The starting design was a 70-residue minibinder with two helices joined by a loop, and it had no well-defined position on its target, 2-amino-4-hydroxy-6-hydroxymethyldihydropteridine pyrophosphokinase from Hyphomicrobiales. The structures described here, like every gain, loss or tie, were calculated and not measured.

Target sequence: MTKDATSGARPAPTEIGLGFGSNVGDKKANLFRAMERVFAGPEIEFVEASSVWRTAPWGYLDQDWFANACAIGRTTLSPEEALAFTQSVEEELGREETFRWGPRVIDVDILYLGDARIASERLVIPHREMFNRAFVLTPLAEIRPDLTLDGRSIRQAAARTGEQGFSRLAPPWRPGPDN

Starting design: SREERIRELEREIEAIDKILEEIEAILSYYRETGLRKTPGGAEIYEEKKREFIYYQKEINRLWDELDRLQ

A model of the two together, with the target as the first chain:
């Protein structure tokens, strides 16, 4: 078996966890467009996506709620390259709206990148706030319940934060023809 | 059959999802226009919030059943 005739030229891809959120417009469509853009090119190979969840922090309906999902990919991008890439997707989808200064259409957050630990002004990996966010933990636990980040179990963290006010909005996104 | 129940659940989930979208649009409209701060509007707004919660519980129940069949 050969890794190929070019073995050793390129490092093995690393698992990347991504969080997606939208609270304006057609929230489900925004998430699907974001996933389509993230996984269409060679930057990040699609592995798996969670269901899309309707999330209302603390169960209150006095403000618009979010659609949230997580997805898993594999990538050879560095942490800084991954950040630049996800930011470019957010910017592209924002430009497709007519309101440059309006609310952001989509958030694409890097939750983790393999075992990397980054703590800079621009980027914190694992994501600084993910263990306080049920809207990240619930969809992540759906697809990676046995994941441990910084010694913390995703399954246990999701159980601690609860799911009050959450419901599923759509089945997982898949590459290719529409859902 | 199992397949028939799955398709039925998918149709019911879709129908309730459209109801939830409609209620959300109404809630958003009342927030944006300030109608929820008028006496009549406040009553309607609270009633729609209760309807939203009712259908949210219903759709969750259907999703749970769908998961068990898959």
């Amino acid at each position: 078996m050969t890794k190929d005739a070019t073995s050793g030229a390129r490092p093995a891809p690393t698992e990347i966890g991504l969080g997606f959120g939208s609270n304006v417009g057609d929230k489900k469509a925004n998430l699907f467009r974001a996933m389509e853009r993230v996984f269409a090119g060679p930057e990040i190979e699609f592995v798996e996506a969670s269901s899309v969840w309707r999330t209302a922090p603390w169960g209150y309906l006095d403000q618009d709620w979010f659609a949230n999902a997580c997805a898993i990919g594999r990538t050879t991008l560095s942490p800084e390259e991954a950040l630049a890439f996800t930011q470019s997707v957010e910017e592209e989808l924002g430009r497709e709206e007519t309101f440059r200064w309006g609310p952001r259409v989509i958030d694409v957050d890097i939750l983790y990148l393999g075992d990397a630990r980054i703590a800079s002004e621009r980027l914190v990996i694992p994501h600084r706030e993910m263990f306080n966010r049920a809207f990240v933990l619930t969809p992540l636990a759906e697809i990676r319940p046995d994941l441990t980040l910084d010694g913390r179990s995703i399954r246990q963290a999701a159980a601690r934060t609860g799911e009050q006010g959450f419901s599923r909005l759509a089945p997982p996104w898949r590459p290719g023809p529409d859902n | 059959s199992r397949e028939e129940r799955i398709r039925e659940l998918e149709r019911e989930i879709e129908a309730i999802d459209k109801i939830l979208e409609e209620i959300e649009a109404i809630l958003s409209y009342y927030r944006e226009t300030g109608l929820r701060k008028t006496p009549g509007g406040a009553e309607i707004y609270e009633e729609k919030k209760r309807e939203f919660i009712y259908y949210q519980k219903e759709i969750n129940r259907l999703w749970d059943e769908l998961d068990r069949l898959q």

Each trial mutated the parent sequence, meaning the best design up to that point, and was compared with it. Mutations always refer to the binder.

Trial 1 combined E21M in the first helix with I53A+Q56F in the second. With the binder unplaced, none of the old residues had a known partner. Predicted binding was reduced, and the starting design remained the parent sequence. The variant did not settle on the target either, so there were no contacts to explain the difference.

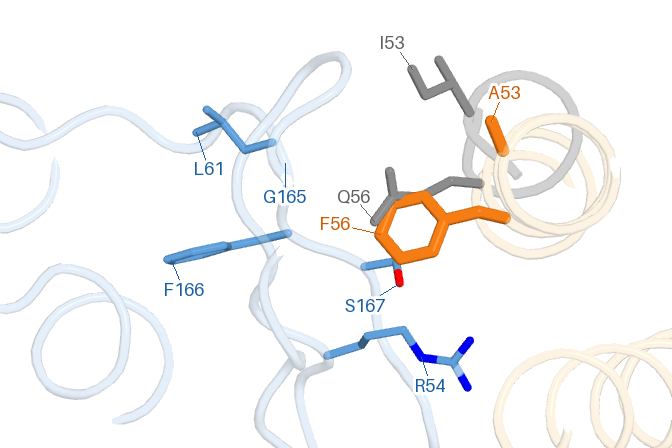
Q56F and I53A near target R54, L61 and G165 to S167, with old side chains in gray, new ones in orange and target residues in blue. The close-ups each come from a single predicted structure, whose polar contacts are dashed; the discussion ignores those that don't recur across predictions.

Trial 2 made E24W+L27S, at two first-helix positions that likewise had no established contacts. Predicted binding improved, and both mutations were carried forward. The binder now took up a definite position, with its W24 against target A56, W58 and W65 and its S27 against target W58. A broad indole ring probably suited this aromatic loop better than a charged glutamate did, although the trial did not separate the two mutations.

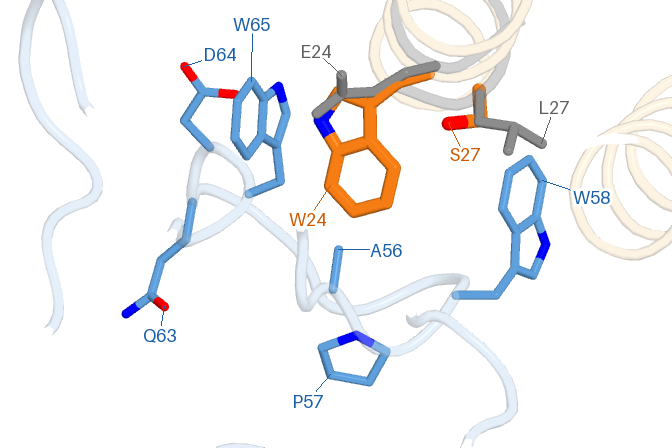
E24W and L27S with target A56, W58 and W65, the old binder superimposed on the new pose.

Trial 3 tested E21F+Y45E+D67S. Binder E21 had rested against target W65, while in the second helix Y45 lay against target W58 and D67 formed a salt bridge with target R168. Predicted binding was much weaker, and the mutations were dropped. The binder no longer had a clear placement. Putting a charge beside a tryptophan and removing an ion pair were both plausible costs, but neither was tested alone.

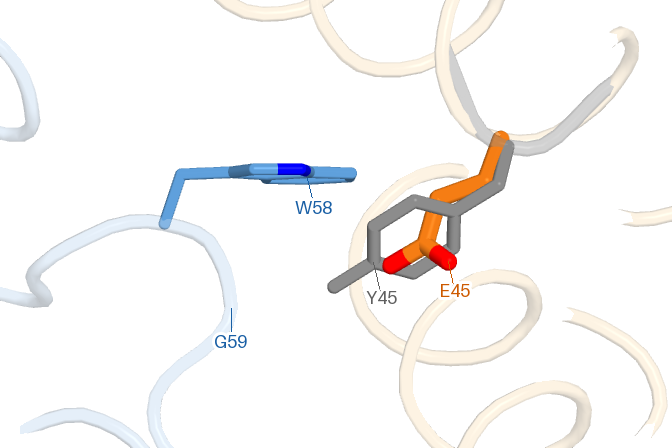
Y45E with target W58 and G59, the variant superimposed on the earlier design's pose.

In trial 4, L20V+K49Y replaced a first-helix leucine that grazed target R54 and S167 and a second-helix lysine that leaned on target W58. Predicted binding was essentially unchanged, so the parent sequence stayed. Binder V20 packed against target R54, and Y49 kept the contact with target W58. Binder Q56 gained hydrogen bonds to target R54 and S167, while binder R31 lost touch with target L61. The gains and the loss may have offset each other.

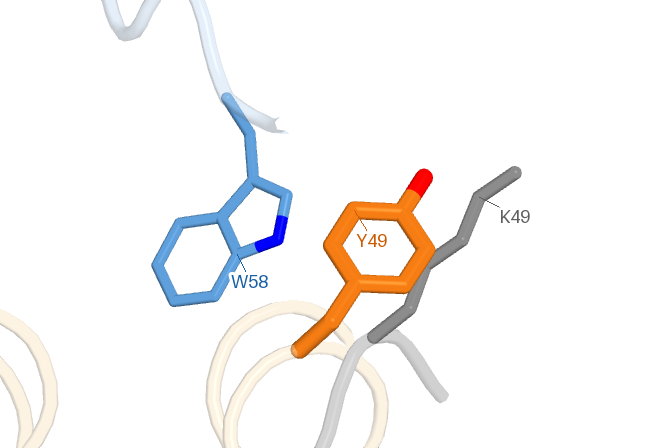
K49Y beside target W58.

Trial 5 was the single mutation F52W, at a second-helix phenylalanine that sat against target W58. The result was stronger predicted binding, and the variant became the parent sequence. Binder W52 still met target W58 and also reached target R54 and A56, though binder R31 again left target L61. The wider reach of the new side chain probably accounted for the gain.

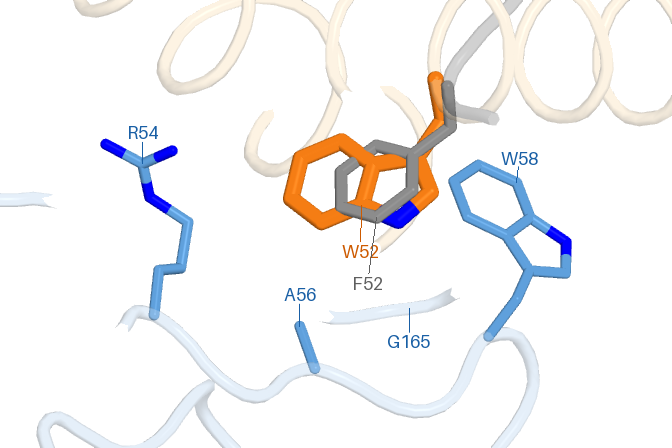
F52W among target R54, A56 and W58.

Trial 6 changed the same position with W52Q, replacing the ring that lay across target R54, A56 and W58. Predicted binding improved, and the glutamine was kept. The binder shifted, with its Q52 hydrogen bonding to the backbone of target P57 and G59 and touching target L61. Binder I23 also reached target L61. Binder W24 gained target R54 and traded a hydrogen bond to target D64 for one to the backbone of target Q63, while binder S27 and Y45 drew away from target W58.

Since both tryptophan and glutamine did better here than the original phenylalanine, size alone was not the explanation. The amide seemed to offer a different way to fit, by pairing with the loop's backbone.

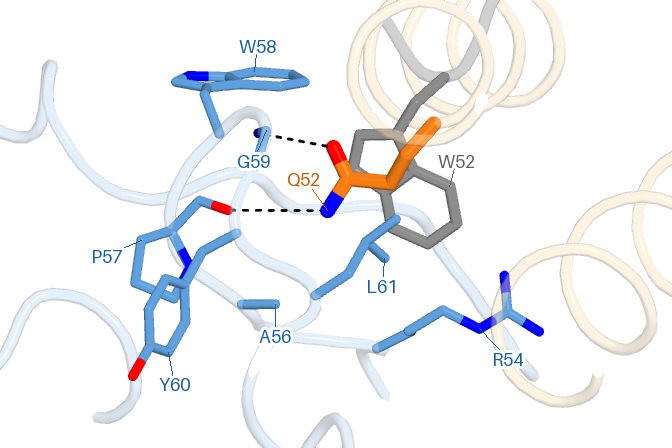
W52Q with target R54 and the loop from A56 to L61.

Trial 7 introduced I59F in the second helix, where the isoleucine only brushed target S167 and R168. Predicted binding fell sharply, and the isoleucine was retained. The variant had no reliable position on the target. A rigid phenyl ring may have been too bulky next to this strand, even though the old contact had been light.

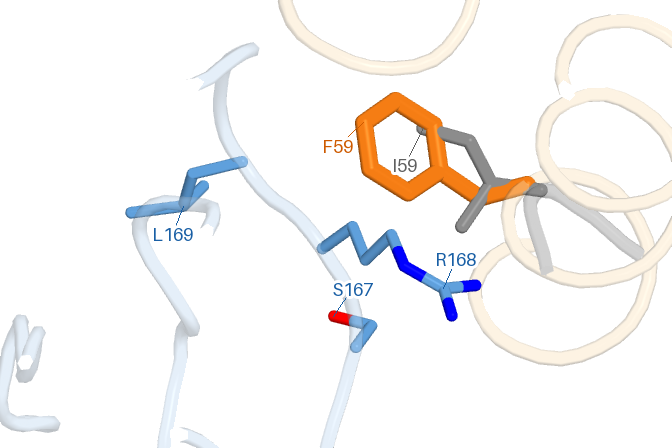
I59F beside target S167, R168 and L169.

Trial 8 restored a starting residue with W24E. The tryptophan had touched target R54, A56, L61, D64 and W65 and hydrogen bonded to the backbone of target Q63. Predicted binding was greatly reduced, so W24 stayed in the binder. The glutamate touched only target W65. Binder I23 lost target L61, Q52 lost its bond to the backbone of target P57, and Q56 lost target S167. A new salt bridge from binder R31 to target D64 did not compensate. This single mutation suggested that the indole was an anchor, and that it had contributed to the gain in trial 2.

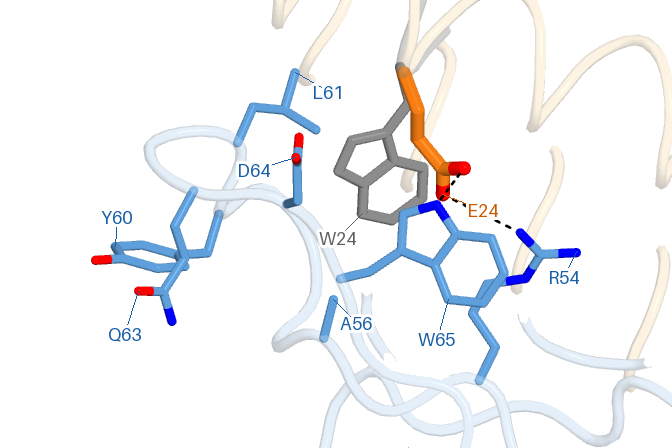
W24E with target R54, A56, L61, Q63, D64 and W65.

Trial 9 made Q52F+Q56W+W63A along the second helix. Binder Q52 had bonded to the backbone of target P57 and G59, and Q56 had packed against target W58 and S167. Binder W63 had lain along target R168 and hydrogen bonded to its backbone. The variant had far weaker predicted binding and was set aside. It could not be placed with any certainty. Lost hydrogen bonds, crowding at binder position 56 and removal of the ring at 63 could each have played a part.

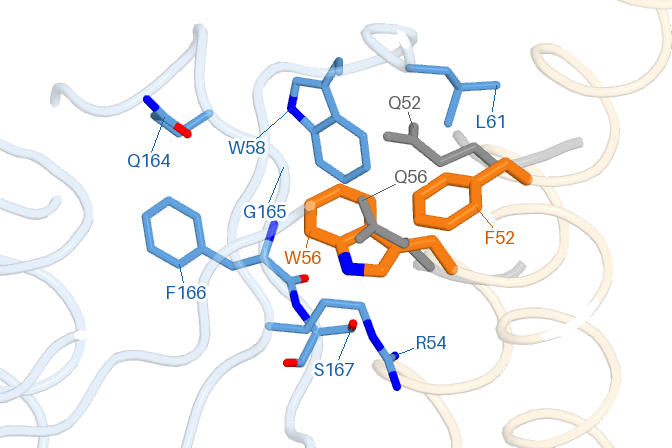
Q56W and Q52F with target W58, L61 and Q164 to S167, the variant superimposed on the earlier design's pose.

Trial 10 was S27E+Q56E. Binder S27 had been in contact with target L61, and binder Q56 with target W58 and S167. Predicted binding dropped steeply, and neither mutation was kept. No clear binding position remained. Both mutations put a carboxylate against uncharged partners, which would likely cost hydration with little in return.

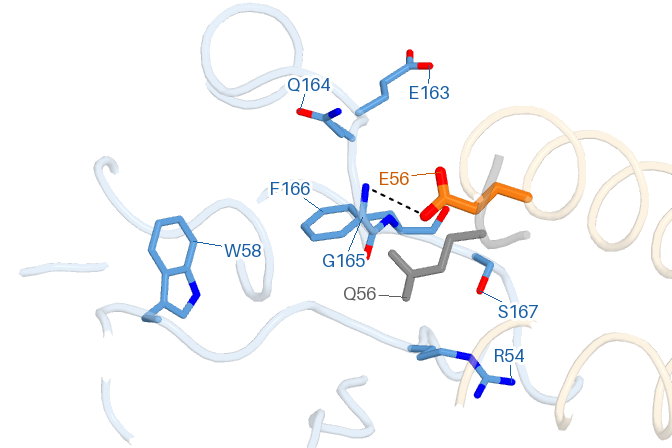
Q56E with target R54, W58 and E163 to S167.

Trial 11 combined D17T+K48R+D67M. Binder D17, in the first helix, had formed a salt bridge with target R54, and binder D67 another with target R168. Binder K48, in the second helix, had only skimmed target L61. Predicted binding was much reduced, leaving the parent sequence as it was. The variant lacked a settled placement. Removing the acidic partners of both arginines was the likeliest cause, though the mutations were not separated.

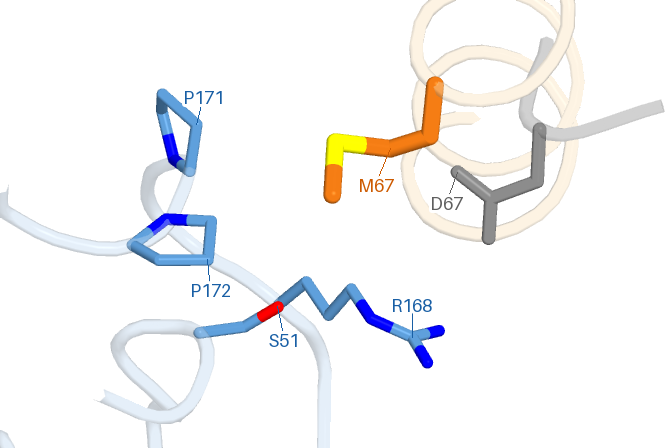
D67M near target R168, P171 and P172.

Trial 12 tested Q56A alone, at the glutamine lying against target W58 and S167. Predicted binding was stronger, and the alanine entered the parent sequence. Binder A56 packed against target G165 and S167. Binder W24, S27 and K49 picked up target W58, while binder L20 lost target R54 and binder I23 and W24 lost target L61. A methyl group probably let the helix sit more snugly on the target. That fitted the losses seen when phenylalanine, tryptophan or glutamate occupied this position, although each of those came with other mutations.

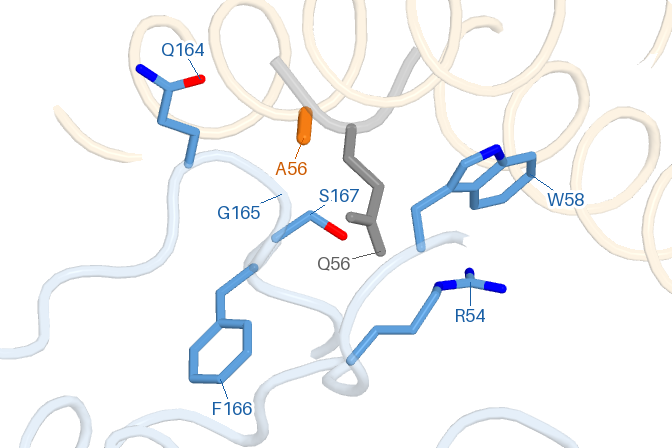
Q56A with target W58, G165, F166 and S167.

Trial 13 made R36N+Y45L+K49R. Binder R36, in the connecting loop, had formed a salt bridge with target D62. Binder Y45 had made marginal contact with target W58, and K49 had packed against that same tryptophan. Predicted binding improved, and all three mutations were adopted.

Binder N36 had no lasting partner, but L45 packed against target L61, and R49 ran along target G59, Y60 and L61 while hydrogen bonding to the backbone of target W58. Binder I23 and W24 regained target L61, and W24 also met target D64, as binder W24, S27 and Q52 moved off target W58. Closer packing around target L61 and the new backbone bond plausibly outweighed the lost salt bridge, but no single mutation could be credited.

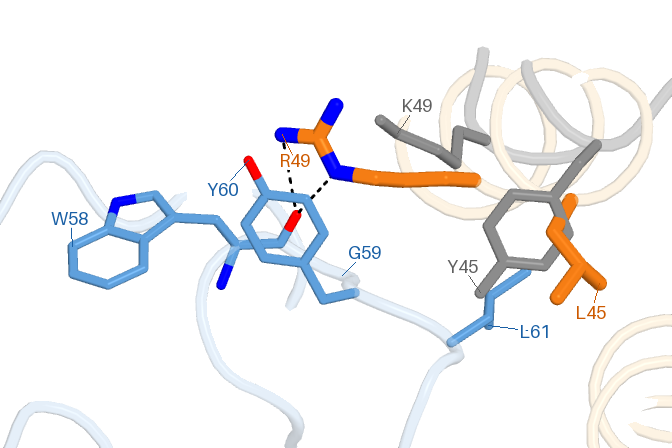
K49R and Y45L with target W58, G59, Y60 and L61.

Trial 14 was N60E, at a second-helix asparagine that touched target W53 and hydrogen bonded to the backbone of target F166 and R168. Predicted binding was far weaker, and the asparagine stayed. Binder E60 packed against target S167 and R168, kept the backbone bond to R168 and added a salt bridge with it, but the bond to target F166 was gone. Binder R31 also lost target D64, and binder R49 lost its bond to target W58, despite some new contacts for binder L20 and W24. An amide can both donate and accept hydrogen bonds, whereas a carboxylate only accepts, so asparagine probably matched this stretch of backbone better.

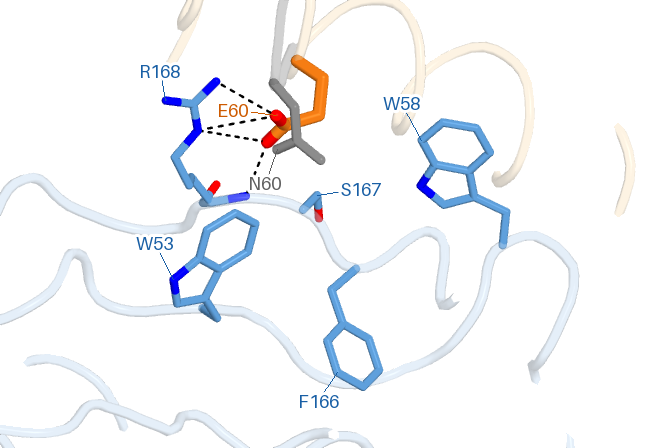
N60E with target W53, F166, S167 and R168.

Trial 15 tested R31A+E46R+N60E. Binder R31, in the first helix, had lain along target D62, Q63 and D64, forming a salt bridge with D64. Binder E46, in the second helix, had just reached target Y60, and N60 had held the backbone of target F166 and R168. There was a large reduction in predicted binding, and the variant was discarded. Binder A31 touched only target D62, and R46 found no stable partner. Binder E60 again paired with target R168 but not F166, and binder S27 and R49 lost their backbone bonds to target L61 and W58. Because N60E had been so costly alone, the effect of the other two mutations remained unclear.

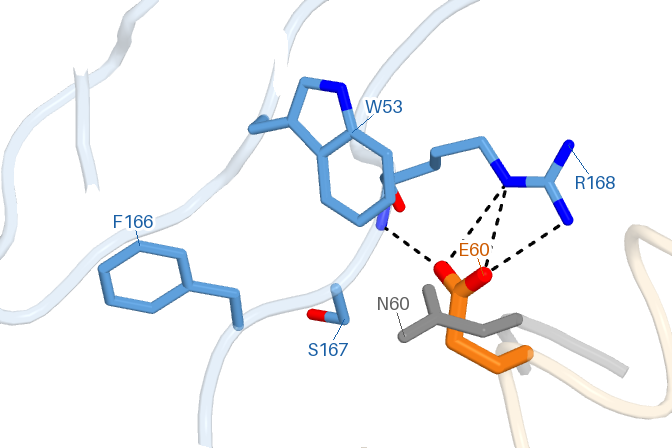
N60E with target W53 and the segment from F166 to R168.

Trial 16 made R31M+D67N, replacing the binder residues that formed salt bridges with target D64 and R168, respectively. Predicted binding was much weaker, and the parent sequence was retained. Binder M31 packed against target L61, and N67 scarcely reached target R168. Binder S27 and R49 again lost their backbone bonds, and new contacts from binder E21 to target R54 and W65 did not make up for this. Neutral side chains of similar size apparently could not stand in for the charges, though either mutation might have dominated.

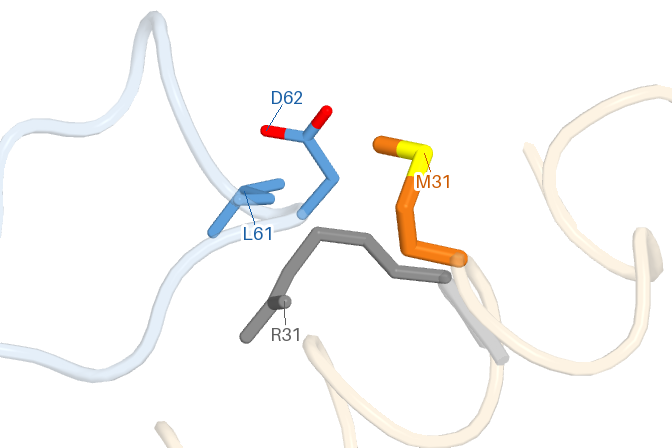
R31M with target L61 and D62, the old binder superimposed on the new pose.

The best design overall came from trial 13 and differed from the start by E24W+L27S+R36N+Y45L+K49R+F52Q+Q56A. It had far stronger predicted binding than the starting design and a well-defined modelled interface.

Final design: SREERIRELEREIEAIDKILEEIWAISSYYRETGLNKTPGGAEILEEKRREQIYYAKEINRLWDELDRLQ

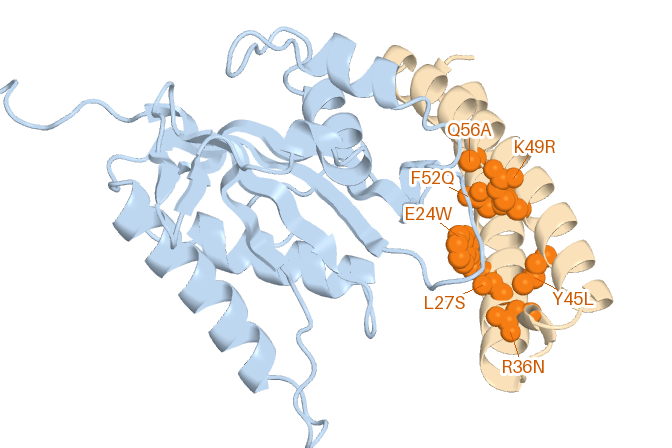
The whole final complex, with the target in pale blue, the binder in pale orange and side chains that differ from the start as orange spheres.

The predictions favored a binder that held two parts of this target. At the target loop from A56 to W65, they favored a tryptophan anchor at binder position 24, with binder I23 and L45 providing nonpolar packing around target L61. Binder S27 and R49 supplied hydrogen bonds to that loop's backbone. Along target Q164 to P171, they favored a small side chain at binder position 56, isoleucine at 59 and asparagine at 60, whose amide paired with the target backbone. Glutamine was preferred at binder position 52, and in the final design it bonded to the backbone of target G165. Binder I53 and K57 met target Q164, and binder W63 covered target R168, A170 and P171.

Complementary charges completed the modelled interface: binder D17 with target R54, binder R31 with target D64, and binder D64 and D67 with target R168. Support for these was indirect, since none was mutated alone, and the salt bridge from binder R36 proved dispensable. The clearest things to avoid, according to the predictions, were glutamate at binder positions 24 and 60 and phenylalanine at 59. Combined mutations also argued against bulk or negative charge at binder position 56 and against removing the acid at 67.